# A minibinder at the surface of bacterial cytidine deaminase

The target, a bacterial cytidine deaminase: MSLNEEQPAEYRELLARAAEGLSRAYAPHSGFPVAAVILTTDGREFLGVNIENASYGLSLCAERAALANMVASLGPSARIALLALVSEKSNPCYPCGACREMLYPFTTDNTQLLLKAEDGEGIVVLRFRDMLPHPFSEEGK

The starting design, a helical minibinder of 73 residues: ESLRDRFLDRLYRRLMRDPAARALFERAYAREYAEWERRGPEYYGPDYDERSYAFDAVLAVLMDPEYQRRLRQ

Structure prediction before any mutation:
């Protein structure tokens, strides 16, 4: 994926909005606050932050929290245009495979993932669906 | 004014200043409009309108390899 220096200022603005959410995260176990902002195709914005639990399987990732807010507010027809994801300490902060699978039905072919680059200055821009290749191939027919 | 609308206005103006980017946008816009008609409101929801598929077309252009090469020139 391109790490173009001249990314749109609007993408940096959305990442900044996600970063503003970091103080709301509950990450006492890892010490790694994460925030996500979804901008929907119809123009709505939803914040999610991670919420950790001592029982590992009960933790909620930021992007899933944002998705839950979106679906609860707009219903299942809502679609993600941009997903911005930022960590306080470790960037780029890629969504895990389970979160990618859960988000996928709410994306389009144009959905983009926006991440802070490792150097703290740049932006990583990915087509969301490029991160999750189809699980079946034509060979398996 | 929503964040999406501000983004659309600024990015659209940027694309329209470059004839090659404009051409890419017009093709992407036609494709997004056709997809909107084909899938219908059940897929997109009732609030998805012209600004919505225009924004999707902008996003498609920003990731287009030809546009990306032009940014490096």
């Amino acid at each position: 994926m391109s790490l173009n220096e001249e990314q749109p200022a609007e993408y940096r603005e959305l990442l900044a909005r996600a970063a503003e959410g970091l103080s709301r995260a509950y990450a006492p176990h890892s010490g790694f606050p994460v925030a996500a902002v979804i901008l929907t195709t119809d123009g709505r914005e939803f914040l999610g932050v991670n919420i950790e639990n001592a029982s590992y399987g009960l933790s909620l990732c930021a992007e899933r929290a944002a998705l839950a807010n979106m679906v609860a507010s707009l219903g299942p027809s809502a679609r993600i245009a941009l997903l911005a994801l930022v960590s306080e300490k470790s960037n780029p902060c890629y969504p895990c495979g389970a979160c990618r699978e859960m988000l996928y039905p709410f994306t389009t072919d144009n959905t983009q993932l926006l991440l802070k680059a490792e150097d703290g200055e740049g932006i990583v821009v990915l087509r969301f669906r490029d991160m999750l290749p189809h699980p079946f191939s034509e060979e398996g027919k | 004014e929503s964040l999406r609308d501000r983004f659309l206005d600024r990015l659209y103006r940027r694309l329209m200043r470059d004839p090659a980017a404009r051409a890419l946008f017009e093709r992407a816009y036609a494709r997004e409009y056709a997809e909107w008609e084909r899938r219908g409101p059940e897929y997109y929801g009732p609030d998805y309108d012209e600004r919505s598929y225009a924004f999707d077309a902008v996003l498609a252009v920003l990731m287009d390899p030809e546009y990306q090469r032009r940014l490096r020139q």

At the site, binder helix 1 lies against the target's helical residues Glu10, Glu13 and Arg17 and reaches its Thr41 loop. Helix 3 covers the target's strand residues Leu39, Ala81, Leu82 and Gln112, while helix 2 meets its Asn110. All structures and binding effects here are model predictions, and experiments might show something different.

Each mutant is built from the current lead and compared with it. Substitutions are always in the binder.

## Around the target's Thr41 loop

We begin with Ser52 to Thr and Asp56 to Ser, both in helix 3, and the pair is predicted to destabilize the complex. In the lead, Ser52 hydrogen-bonds to the backbone of target Thr41, and Asp56 grazes target Thr41 and Asn110. The mutant cannot be placed reliably, and we cannot separate the two effects.

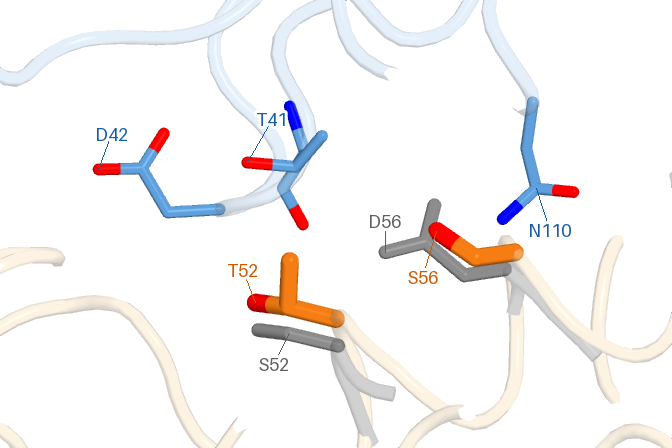
Ser52 to Thr and Asp56 to Ser, overlaid on the lead's pose near target Thr41, Asp42 and Asn110, with old side chains gray, new ones orange and target residues blue. The close-ups each come from a single predicted structure, whose polar contacts are dashed; the text follows the consensus of the predictions, so the two can differ.

With Ser52 to Trp alone, predicted affinity is lower. The binding pose is again uncertain, but a bulky indole plausibly fits poorly where a small hydroxyl meets the target's backbone.

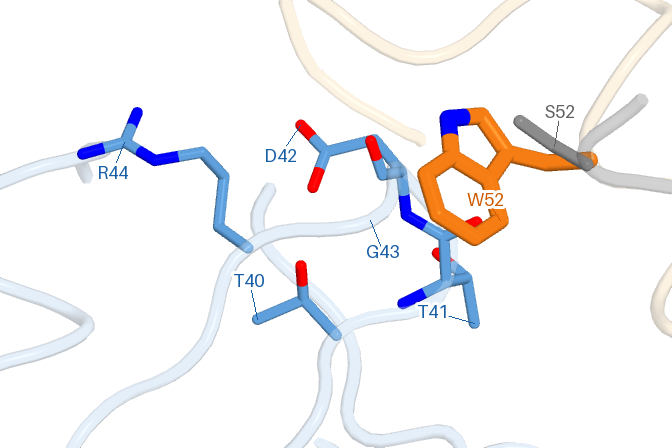
Ser52 to Trp, overlaid on the lead's pose beside target Thr40 through Arg44.

Arg4 to Tyr, in helix 1, is expected to give a weaker binder. The arginine lies along target Leu39, Asp42 and Gly43 and hydrogen-bonds to the Thr41 backbone. No dependable pose emerges for tyrosine, though a flexible, positive side chain may better suit a loop carrying an aspartate.

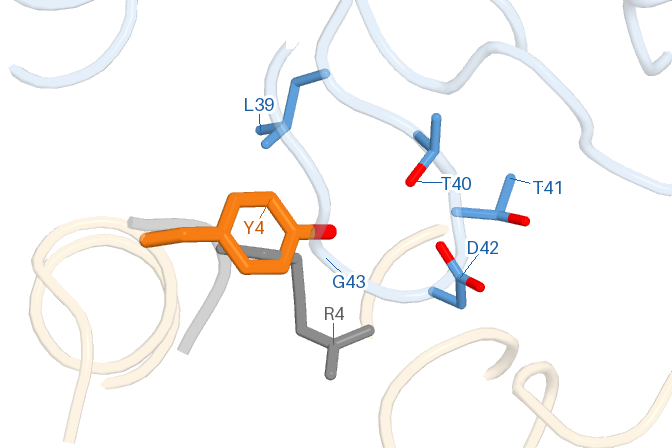
Arg4 to Tyr, overlaid on the lead's pose beside target Leu39 through Gly43.

Tyr48 to Ala together with Phe55 to Leu is predicted to diminish binding. Tyr48, in a loop, rests on target Thr41, and Phe55 of helix 3 covers target Leu39 and Ala81. The mutant's placement is unresolved, and losing either ring could cost buried surface.

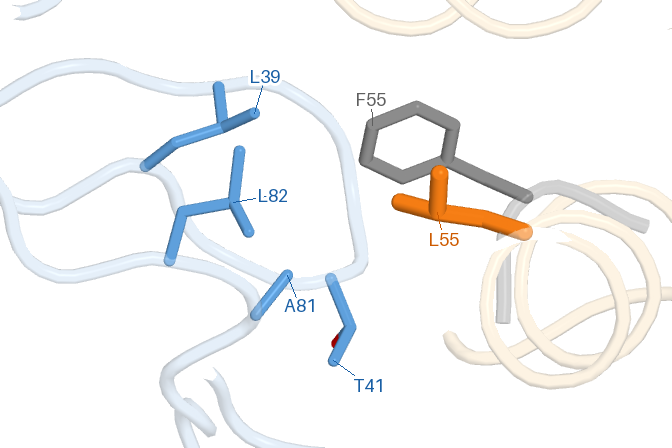
Phe55 to Leu, with target Leu39, Thr41, Ala81 and Leu82.

## The target's N-terminal region and Asn110 loop

For Gln68 to Asn, in helix 4, predicted affinity is lower. The glutamine hydrogen-bonds to target Ser2. A shorter amide might reach less well, but without a trustworthy pose that is a guess.

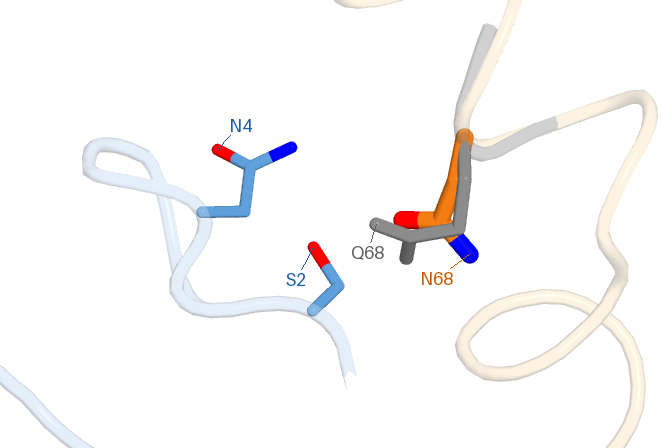
Gln68 to Asn, overlaid on the lead's pose near target Ser2 and Asn4.

Phe7 to Leu in helix 1, combined with Glu35 to Lys in helix 2, is predicted to stabilize the complex. Phe7 contacts target Glu10, Glu13, Leu39 and Leu82, whereas leucine sits against Pro8, Glu10 and Tyr11. Glu35 has no steady partner, but lysine forms a salt bridge with target Asp109.

Binder Leu3 also gains target Glu10 and Leu14, while the hydrogen bonds from Ser52 and Gln68 disappear. The benefit could come from reseating helix 1, from the charge pairing, or both. This mutant becomes the lead.

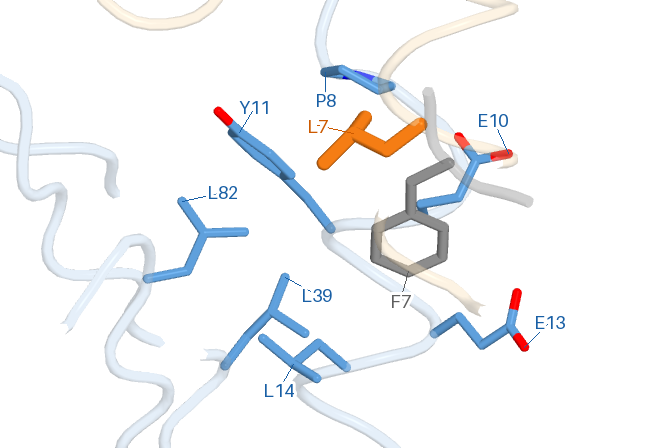
Phe7 to Leu, among target Pro8, Glu10, Tyr11, Glu13, Leu14, Leu39 and Leu82.

On this new background, Gln68 to Asn is again expected to make a weaker binder. Glutamine now has no lasting target contact, asparagine only brushes target Glu5, and binder Asp56 gains a backbone hydrogen bond with target Asn110. These contacts don't explain the loss.

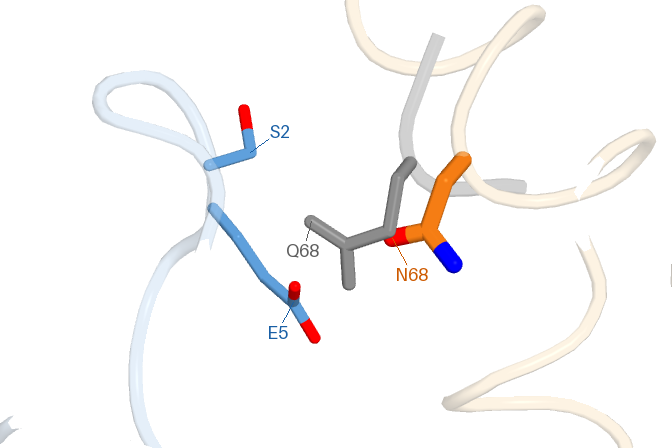
Gln68 to Asn, near target Ser2 and Glu5.

Asp56 to Gln is predicted to boost binding. Where aspartate merely skims the surface, glutamine lies against target Thr108 and hydrogen-bonds to both Thr108 and Asn110. Binder Tyr43 also settles against target Arg79. The longer, neutral amide probably reaches partners that aspartate, or the earlier serine, is too short to use well. We carry Gln56 forward.

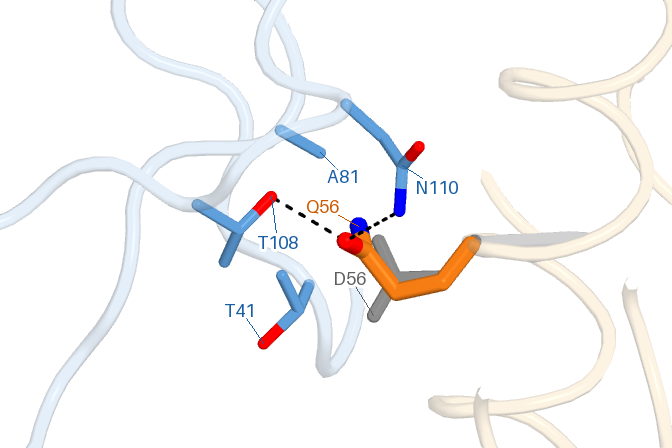
Asp56 to Gln, with target Thr41, Ala81, Thr108 and Asn110.

## Binder helix 1

Leu3 to Ala is predicted to destabilize the complex. Leucine nestles among target Glu10, Glu13 and Leu14, while alanine makes only glancing contact with Glu10, Arg17 and Glu45. Binder Arg10 also loses target Pro8. A methyl group seems too small to cover this patch, where even glutamates offer nonpolar stems.

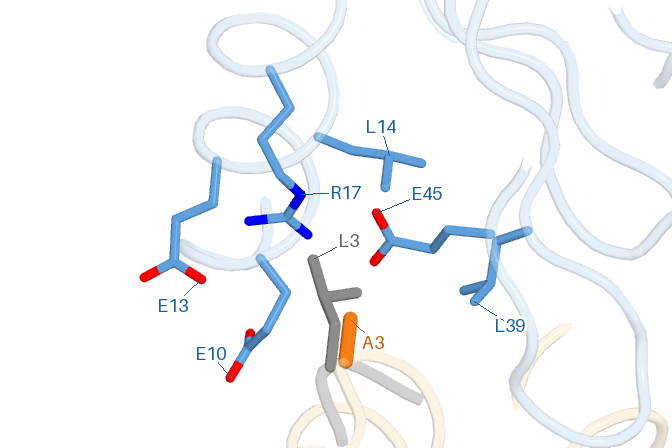
Leu3 to Ala, with target Glu10, Glu13, Leu14, Arg17, Leu39 and Glu45.

Arg10 to His leaves predicted affinity about the same. Both side chains lie against target Pro8 and Glu10. The salt bridge to Glu10 becomes a hydrogen bond, and binder Arg6 loses its contact with that glutamate. A full positive charge appears dispensable here, though the lead keeps arginine.

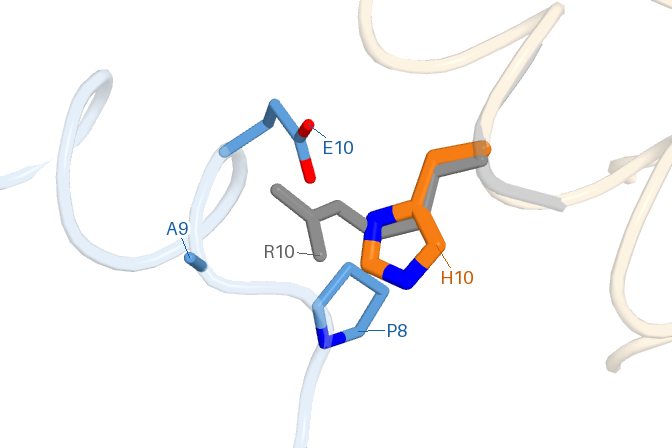
Arg10 to His, beside target Pro8, Ala9 and Glu10.

## The rim and the end of binder helix 3

Gln68 to Lys makes little difference to predicted binding. Glutamine is only marginally in touch with target Leu3, and lysine finds no stable partner, so the added charge seems to go unused. The lead stays.

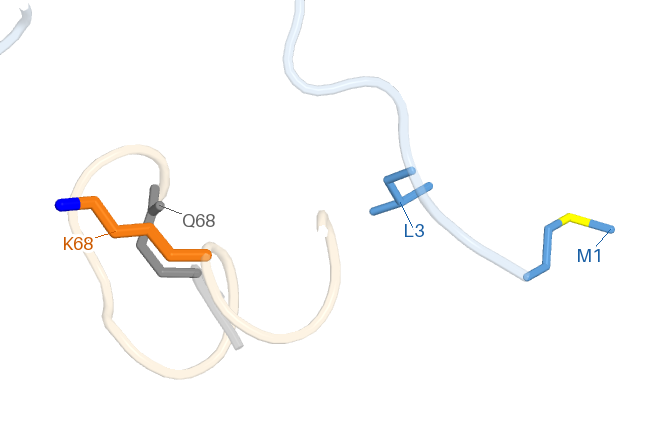
Gln68 to Lys, near target Met1 and Leu3.

Leu15 to Tyr in helix 1, with Arg39 to Leu in helix 2, is expected to yield a stronger binder. Neither position holds a steady target contact, before or after. Elsewhere, binder Leu62 gains target Tyr11, and binder Met63 gains target Val125. The effect may be indirect, through how the helices sit together, and we cannot credit either substitution alone. Both enter the lead.

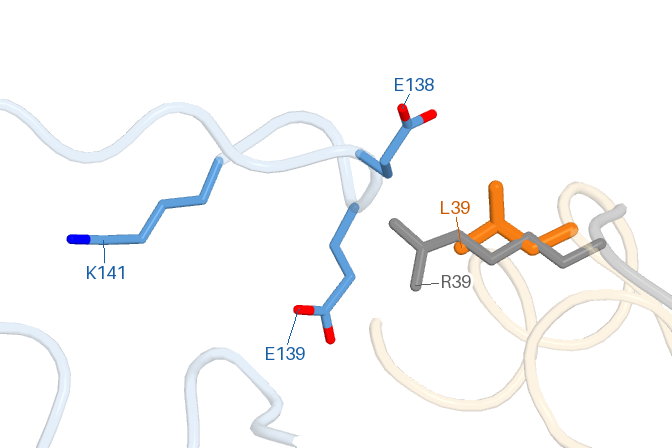
Arg39 to Leu, with target Glu138, Glu139 and Lys141.

With Leu62 to Trp, in helix 3, predicted affinity is higher. Leucine contacts target Pro8 and Tyr11; tryptophan keeps both and extends to Gln7, with which it also forms a hydrogen bond. Binder Leu59 meanwhile presses against target Gln112. The indole likely suits this spot because it offers a broad face to proline and tyrosine along with a polar NH. This is our new lead.

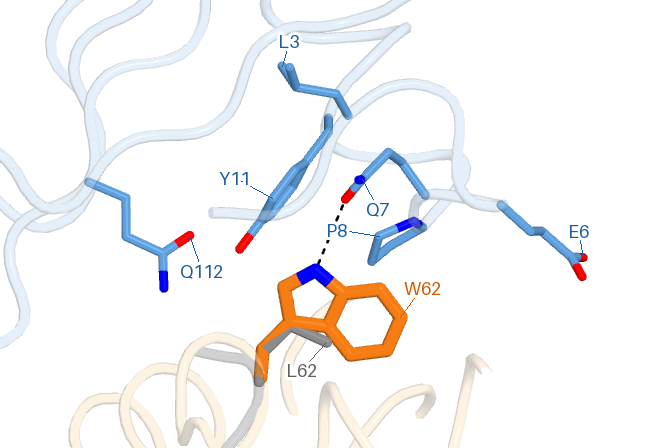
Leu62 to Trp, among target Leu3, Glu6, Gln7, Pro8, Tyr11 and Gln112.

## The binder's N-terminal end and outer contacts

Ser2 to Ala paired with Arg10 to His is predicted to diminish binding. Ser2, just ahead of helix 1, loses its faint contact with target Gly43. Histidine again trades the salt bridge with target Glu10 for a hydrogen bond, and binder Arg6 again loses that neighbor. Since His10 alone was roughly neutral on an earlier lead, suspicion falls on Ala2 or the combination. Serine can cap a helix, but the contacts don't settle the cause.

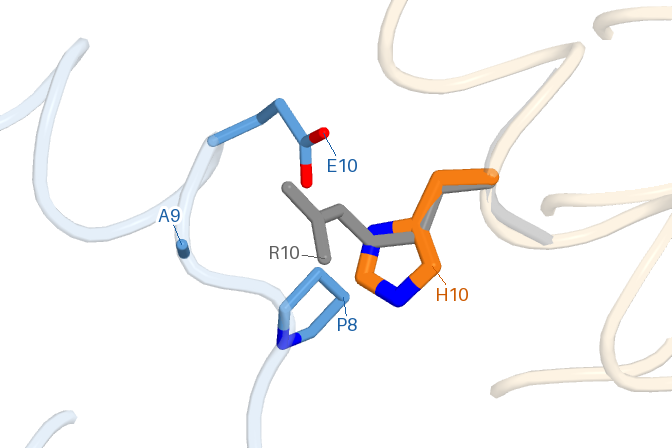
Arg10 to His, with target Pro8, Ala9 and Glu10.

Arg4 to Tyr with Glu32 to Tyr is expected to be a much weaker binder. Tyr4 keeps the hydrogen bond to the target's Thr41 backbone but loses target Leu39. In helix 2, Tyr32 retains glutamate's hydrogen bond to target Asn110 and adds one to Asp109.

Although binder Leu3 gains target Arg17, binder Arg10, Tyr43 and Leu59 lose their packing against target Pro8, Arg79 and Gln112, respectively. Local gains may thus come at the expense of the overall fit. The earlier Tyr4 result makes it a suspect, but Tyr32 may contribute too.

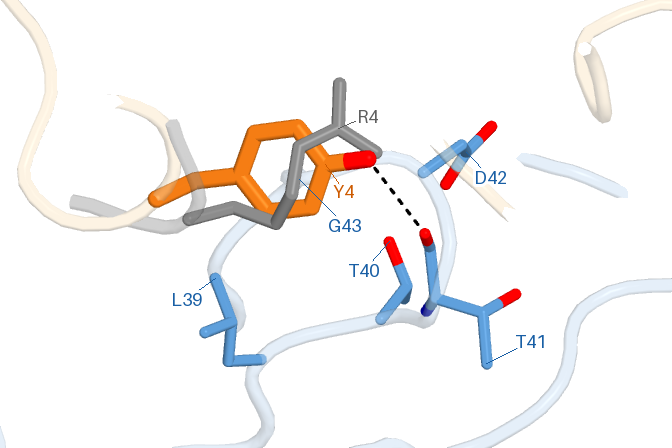
Arg4 to Tyr, beside target Leu39 through Gly43.

For Gln68 to Thr, predicted affinity is essentially unchanged. Glutamine has no persistent partner in this lead, and threonine only grazes target Met1, so the position appears peripheral. We keep glutamine.

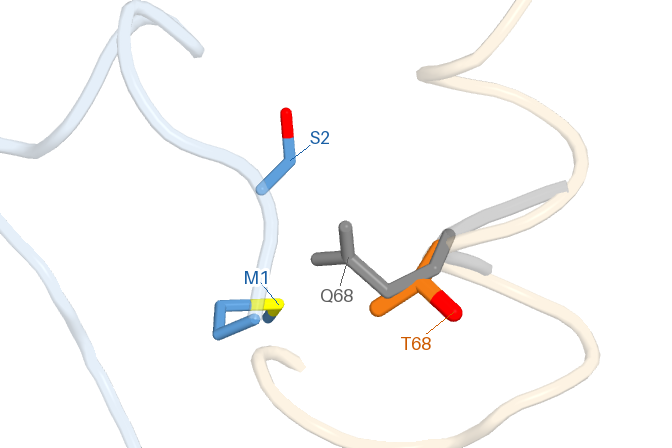
Gln68 to Thr, near target Met1 and Ser2.

## The whole interface

The best design overall carries Phe7 to Leu, Leu15 to Tyr, Glu35 to Lys, Arg39 to Leu, Asp56 to Gln and Leu62 to Trp. Its interface is modelled with confidence, and it is expected to be a far stronger binder than the starting design.

Its sequence: ESLRDRLLDRLYRRYMRDPAARALFERAYAREYAKWERLGPEYYGPDYDERSYAFQAVLAVWMDPEYQRRLRQ

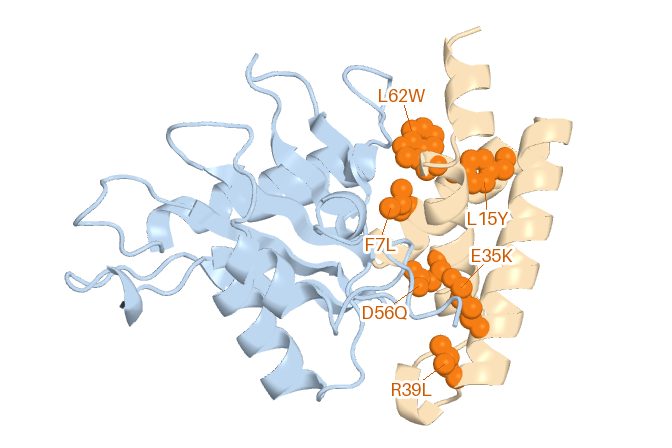
The final complex, with the target pale blue, the binder pale orange and side chains that differ from the start as orange spheres.

So what does this target want? The predictions favor nonpolar cover from Pro8 to Leu14 of the target, supplied by binder Leu3, Leu7 and the large ring of Trp62. Binder Phe55, Leu59 and Met63 extend that cover across the target's strands, and Tyr48 rests on its Thr41, although none of these is tested alone.

Around that core, the predictions favor polar side chains with reach: Arg4 at the target's Thr41 loop and Gln56 at its Thr108. Lys35, introduced together with Leu7, pairs with target Asp109 and Glu139. Position 10 accepts arginine or, as a single substitution, histidine against target Glu10.

The predictions argue against shrinking Leu3, trimming Tyr48 and Phe55 together, or placing tyrosine at 4, tryptophan at 52 or asparagine at 68. They also favor keeping Tyr15 and Leu39 as a pair, even though neither has a steady contact with the target.